User: What chemical problem does this site on the RNA polymerase sigma-70 region 4 domain-containing protein pose?

Target: MAKKWSEEDMGFLRNNFLYRSNGELAKHFGVTRKSIETKLRRMGLKRGDKLPRNRVETRKRLSAAQEQRLRKQAIKLLEAGLKSISIGKKKEAKWQLARVIREYPDIVDIASVAREYMQRLKTE

Starting antibody Fv: VH: QVQLVQSGGGVVQPGRSLKLSCLASGYLFSNDFMNWVKQRPGRGLEWIGRIDFEEGIKHYNQDFKDRFTISRDKSKNTLYLQMNSLRPEDTAVYYCARSGILKISDWGQGTLVTVSS VL: DIQMTQSPSTLSASVGDRVTITCKASENIRIFLSWYQQKPGKAPKLLIYGAGTLHTGVPSRFSGSGSGTDFTLTISSLQPDDFATYYCGQGSLVPITFGQGTKVEVK

Backbone model:
């Protein structure tokens, strides 16, 4: 009866919990809102008491300096993934792109590019 | 930090061949591309092609593929550009450069090639 | 091939001016845009990559913005060292292509 949470499910939660409500996440997984609340708490994922009104547009909480550091790291990993694609190393590319998505969710534009290219690799 | 030192340029007659060299010192390029970029006098930058230094996989601008060949010698840590059937419009400074996908981060000093009668 | 169009081709400015250079791609290149500075007789130097990320050692007066097809390089307060030619370049698609350049010269 209780949902068994895969690594893929937990990755989705880490990447989306600031951008989607518990109701939206519950609908996505076919579980109750309370189940999402419990899982997020056990993963240590917190939204804080004063979330911005527009969750999609206001997820950034990093200082400008912190964002630039993380952005450089995210781009380095994205570049590795894209290079792997360009030289035919599809398995390495998938690993590198998945790391961008998982490890740099707050660098939204870079994570978005990583998701786009991951999707292309899955449909080929 | 990588340093790229270029050599092999000069003045040649039309129809002749020339081979440019680019010596890399420091870090080996197991996860980078090495590129050749052309710049005619008073003109912009034109990408010729690149090679993945470790695996040897090449990508070319089709405008150059018929006359220009990129190669490398891993034991000498050296990148090459073989230029055949040279024309006056090939007169340019030629740069070697290290890159990933998103940026060309390190450039050699440039090698002047002059093709004239 | 992706064409990159810069404007203006030449820009006259004084020290302290805010300088803006634009670059337009013929198709969506997402964030695969870099900016380079070149002085006469020297190789290009990378300034900005990923549309808006400053390369190490580049002064903070340089900034980049944009995504998709329209990109901007801004120098917030022009310094004497900034008189040079600037190029944008895309890495989204082979062949890698560059804008024609923008020369920033003393007014």
């Amino acid at each position: 009866m209780a949902k068994k949470w895969s690594e893929e499910d937990m990755g989705f939660l880490r990447n989306n919990f600031l951008y989607r409500s518990n109701g939206e996440l519950a609908k996505h997984f076919g579980v109750t809102r309370k189940s999402i609340e419990t899982k997020l708490r056990r993963m240590g994922l917190k939204r804080g008491d004063k979330l911005p009104r527009n969750r999609v547009e206001t997820r950034k909480r990093l200082s400008a300096a912190q964002e630039q550091r993380l952005r450089k790291q995210a781009i380095k990993l994205l570049e590795a993934g894209l290079k792997s694609i360009s030289i035919g190393k599809k398995k390495e590319a998938k690993w590198q792109l998945a790391r961008v998505i998982r490890e740099y969710p707050d660098i939204v534009d870079i994570a978005s590019v990583a998701r786009e290219y991951m999707q292309r690799l899955k449909t080929e | 930090q990588v340093q790229l030192v270029q050599s092999g340029g000069g003045v040649v007659q039309p129809g002749r061949s020339l081979k440019l060299s680019c010596l890399a010192s420091g870090y080996l390029f197991s996860n980078d591309f090495m590129n050749w970029v052309k710049q005619r006098p008073g003109r912009g930058l034109e990408w010729i092609g690149r090679i993945d230094f470790e695996e040897g996989i090449k990508h070319y601008n089709q405008d150059f593929k018929d006359r220009f060949t990129i190669s490398r010698d891993k034991s000498k840590n050296t990148l090459y550009l073989q230029m055949n059937s040279l024309r006056p419009e090939d007169t340019a400074v030629y740069y070697c450069a290290r890159s990933g996908i998103l940026k060309i981060s390190d450039w050699g000093q440039g090698t002047l090639v002059t093709v004239s009668s | 091939d992706i064409q990159m169009t810069q404007s203006p081709s030449t820009l006259s400015a004084s020290v302290g001016d805010r300088v803006t250079i634009t670059c337009k791609a013929s198709e969506n290149i997402r964030i695969f845009l870099s900016w380079y500075q070149q002085k006469p007789g020297k190789a290009p130097k990378l300034l900005i990559y990923g549309a808006g990320t400053l390369h190490t050692g580049v002064p903070s007066r340089f900034s980049g913005s944009g995504s998709g097809t329209d990109f901007t390089l801004t120098i917030s307060s022009l310094q004497p060292d900034d008189f040079a030619t600037y190029y944008c370049g895309q890495g989204s698609l082979v062949p890698i292509t560059f804008g024609q350049g923008t020369k920033v010269e003393v007014k």

Model: Its largely helical surface mixes greasy side chains with charges of both signs, so a binder must cover the former without stranding the latter. Every structure and outcome here is computed rather than measured. Numbering is sequential along each chain, and antibody residues are labelled heavy-chain or light-chain; all others are the target's.

User: Would heavy-chain I57V with light-chain R30K, G50N and T56S disrupt binding?

Model: Yes, predicted binding suffers. Heavy-chain V57 and light-chain K30 preserve the contact with target I87 and the salt bridge to E116, respectively. Light-chain N50 trades a backbone hydrogen bond with R71 for a bond to E79, while heavy-chain I101 and L102 lose their backbone bonds to E79. That rearrangement may be costly, but no swap is isolated.

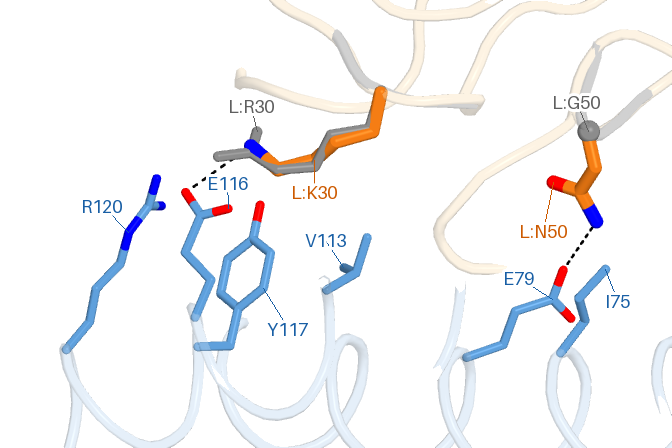
Light-chain R30K and G50N near target E79 and E116, overlaid with old side chains gray, new ones orange and target residues blue. In every panel, a dashed line is a polar contact in that particular model; the text counts only contacts that most of the models share.

User: Would the heavy-chain G100S variant bind less well than the running best?

Model: No, about as well in the model. Glycine only grazes target E79, whereas serine hydrogen-bonds to it. Lost heavy-chain contacts with I87 and K89 may offset that gain. The starting design stays.

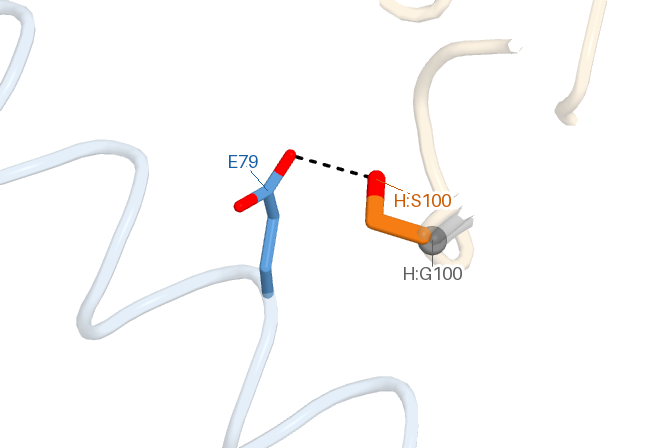
Heavy-chain G100S beside target E79.

User: Would heavy-chain S30T and D52L with light-chain I31Q and L54V bind weaker, or stronger?

Model: Much weaker, the prediction says. Heavy-chain L52 cannot keep aspartate's salt bridge to target K83, and heavy-chain F33 loses both K83 and I87. Light-chain Q31 adds contact with D109 but sets a polar group against greasy I110. Either mismatch could contribute.

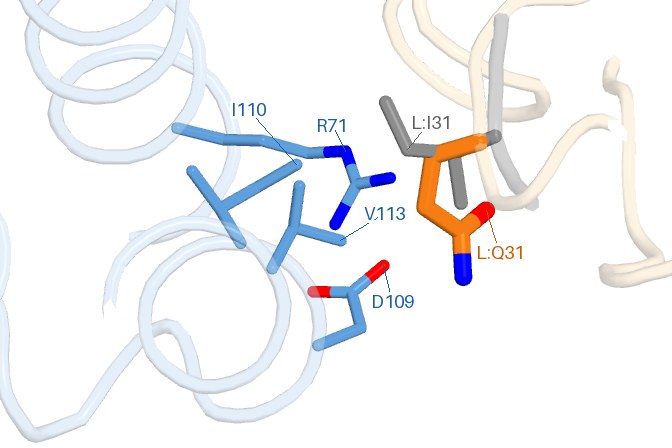
Light-chain I31Q near target D109, I110 and V113.

User: Does light-chain G50S alone make the association less stable?

Model: Yes, modelled stability falls. Serine touches target I75 but loses glycine's backbone bond to R71, and heavy-chain I101 loses its bond to E79. Asparagine here accompanied the same losses, suggesting little room for a side chain.

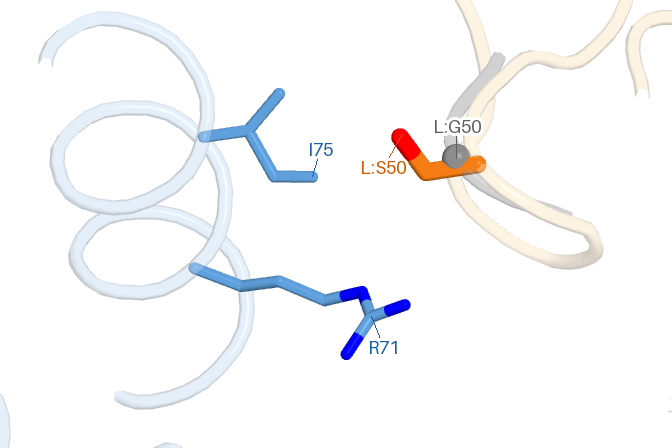
Light-chain G50S beside target R71 and I75.

User: Would light-chain Y49N, G50S and T53Y together disrupt binding?

Model: Yes, binding is predicted to weaken. Light-chain positions 49 and 53 both let go of target I75, and the new tyrosine retains K72 without threonine's hydrogen bond to R71. Uncovering a hydrophobic residue plausibly hurts, although G50S is already unfavorable alone.

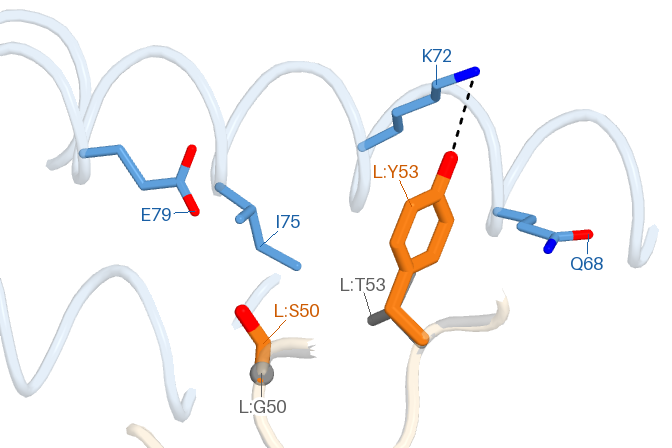
Light-chain T53Y and G50S near target K72, I75 and E79.

User: Would heavy-chain L102F with light-chain G52Q and T53L bind less well than the running best?

Model: No, it is expected to bind better, and becomes the running best. Light-chain L53 gives up the hydrogen bond to target R71 but lies against R71, K72 and I75, while light-chain Q52 also reaches R71. Heavy-chain F102 still covers I75 and E79. Arginine and lysine have long hydrocarbon stems, which may suit leucine, though the three swaps share the credit.

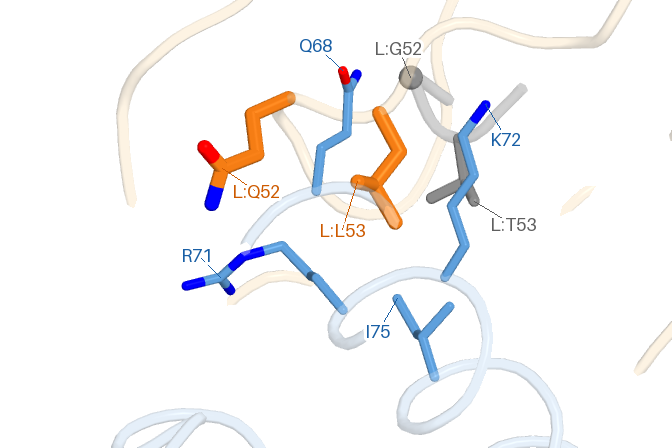
Light-chain T53L and G52Q beside target R71, K72 and I75.

User: Would light-chain F32L, Y49W and L53G bind weaker than that, or stronger?

Model: Weaker, most likely, and the modelled pose shifts. Light-chain L32 keeps target L82 but loses L78 and V113, and light-chain G53 abandons R71, K72 and I75. Light-chain W49 still meets I75. Shrinking two hydrophobic side chains probably leaves the surface less well covered.

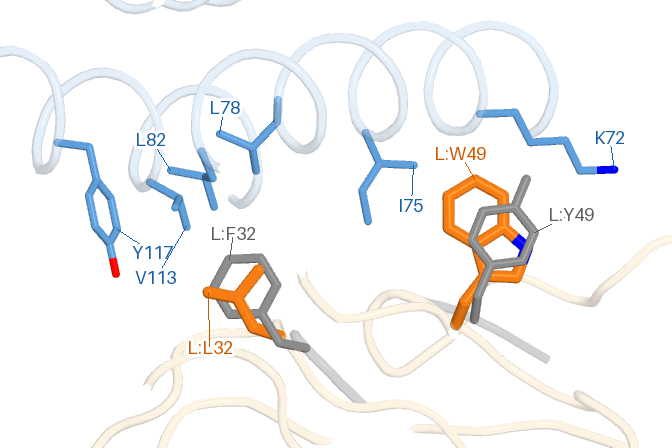
Light-chain F32L and Y49W near target I75, L78, L82 and V113.

User: Does heavy-chain N31Q make the association less stable?

Model: No, predicted stability is about the same. The backbone hydrogen bond to target K83 survives, so the extra side-chain length seems unimportant. The swap is not kept.

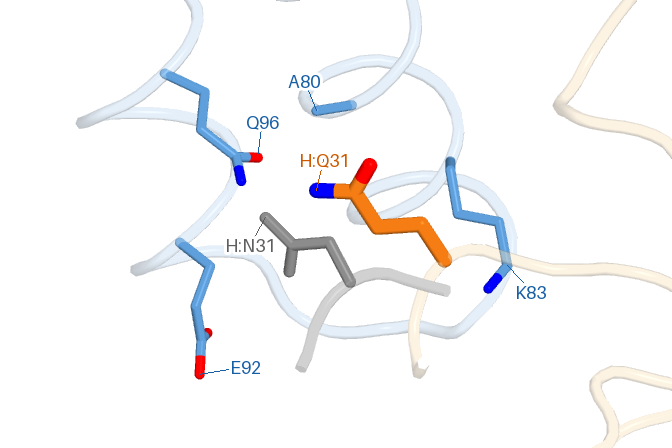
Heavy-chain N31Q near target A80 and K83.

User: Would light-chain Y49W by itself disrupt binding?

Model: Yes, severely, according to the prediction. Tyrosine at this framework position rests against target I75; with tryptophan, no reliable pose emerges, leaving no contacts to interpret. The larger ring may fit poorly, and perhaps had more room when light-chain position 53 was glycine.

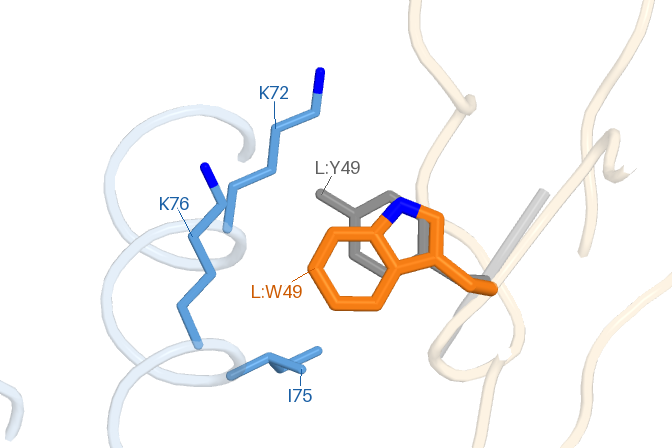
Light-chain Y49W near target K72, I75 and K76.

User: Would the heavy-chain F102M variant bind less well than the running best?

Model: No, its predicted binding is comparable. Methionine covers target I75 and E79 as phenylalanine does, with a backbone bond to E79. An aromatic ring appears unnecessary, but the running best is unchanged.

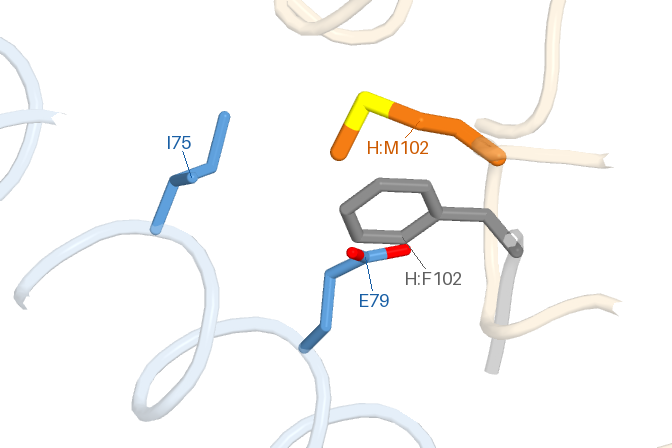
Heavy-chain F102M beside target I75 and E79.

User: Would heavy-chain F53P bind weaker, or stronger?

Model: Probably neither; the two are modelled as roughly equal. Neither side chain makes lasting contact with the target, which may explain the tolerance, although heavy-chain S30 and I101 lose contacts with K83. Phenylalanine stays.

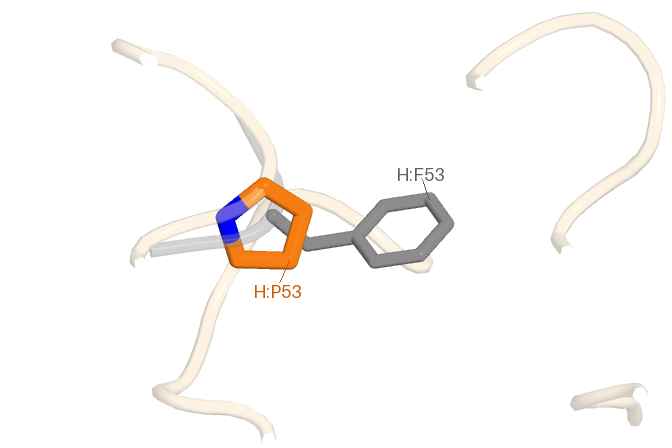
Heavy-chain F53P, with no target residue close enough to draw.

User: Does light-chain I31F make the association less stable?

Model: No, the computed association becomes more stable, and this is the new running best. Isoleucine reaches target I75 and I110; phenylalanine adds L78, D109 and V113. Its broad ring seems to fill a mostly hydrophobic patch, outweighing contacts that neighboring light-chain R30 and F32 give up. This gain belongs to one swap.

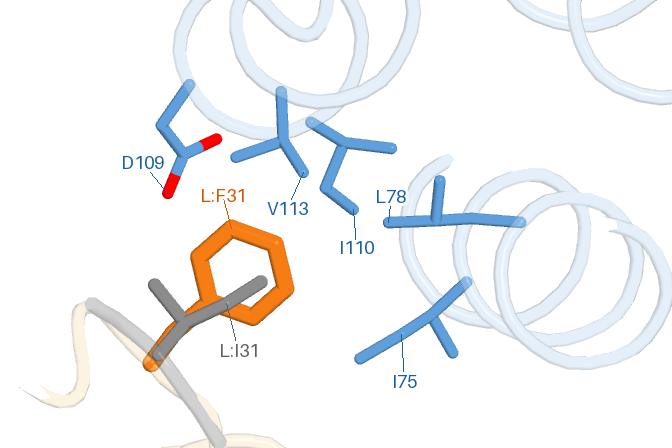
Light-chain I31F among target I75, L78, D109, I110 and V113.

User: Would heavy-chain G100T and F102M with light-chain Q52T and V94T disrupt binding?

Model: No, they enhance predicted binding, and all four carry forward. Heavy-chain T100 hydrogen-bonds to target E79 and nestles against it, while heavy-chain M102 preserves its predecessor's contacts. Light-chain T52 exchanges contact with R71 for a backbone bond to Q68, and light-chain T94 stays off the target. The new bonds may help, but G100S and F102M were each neutral alone, so the cause is uncertain.

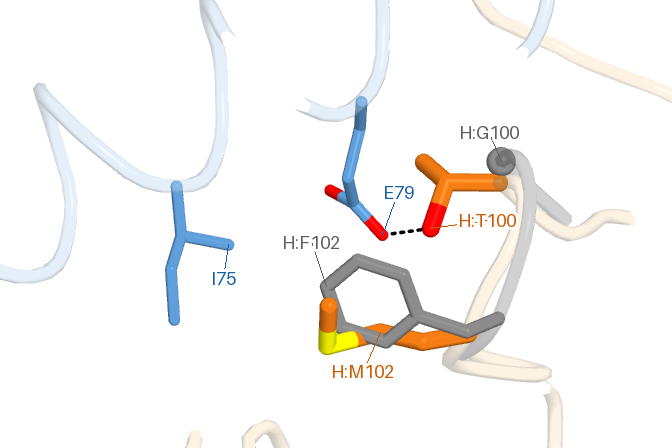
Heavy-chain F102M and G100T near target I75 and E79.

User: Would heavy-chain S30T, N31E, D52Y and E54K bind less well than the running best?

Model: No, about as well by prediction, so none is kept. Heavy-chain Y52 retains target I87 but loses the salt bridge to K83, while heavy-chain E31 forms one. Heavy-chain T30 and K54 make no lasting contact. The relocated acid may compensate, something the D52L variant lacked.

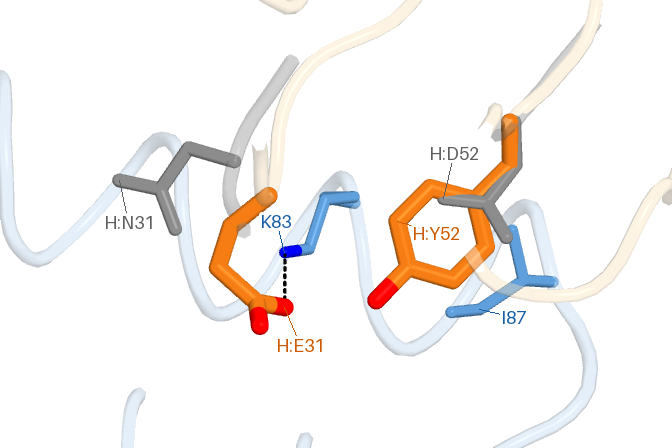
Heavy-chain N31E and D52Y near target K83 and I87.

User: Which design is best overall, and what does this target want?

Model: The best carries heavy-chain G100T and L102M with light-chain I31F, G52T, T53L and V94T. It is predicted to bind far better than the start, with a confidently modelled interface.

Final sequence: VH: QVQLVQSGGGVVQPGRSLKLSCLASGYLFSNDFMNWVKQRPGRGLEWIGRIDFEEGIKHYNQDFKDRFTISRDKSKNTLYLQMNSLRPEDTAVYYCARSTIMKISDWGQGTLVTVSS VL: DIQMTQSPSTLSASVGDRVTITCKASENIRFFLSWYQQKPGKAPKLLIYGATLLHTGVPSRFSGSGSGTDFTLTISSLQPDDFATYYCGQGSLTPITFGQGTKVEVK

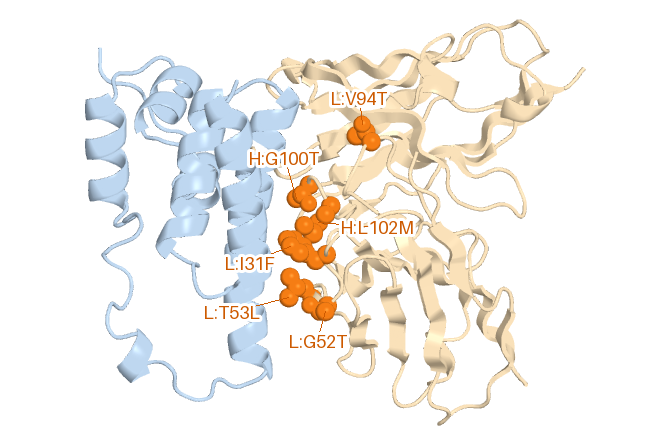
The final complex, with the target pale blue, the binder pale orange and changed side chains as orange spheres.

The predictions favor hydrophobic cover for target I75, L78, L82, I110 and V113. The clearest single gain is phenylalanine at light-chain 31, alongside light-chain F32 and L53, heavy-chain I101, and methionine or phenylalanine at heavy-chain 102. Heavy-chain F33 and I57 cover target I87.

They also favor partners for the surrounding charges: an acid for K83 at heavy-chain 52 or perhaps 31, heavy-chain E55 for K89, light-chain R30 for E116, and hydrogen bonds to E79 from heavy-chain T100 and the M102 backbone.

They argue against replacing light-chain G50 or putting tryptophan at light-chain 49. Less certainly, since those swaps came in groups, they discourage shrinking light-chain 32 and 53, making light-chain 31 polar, or leaving target K83 without an acid.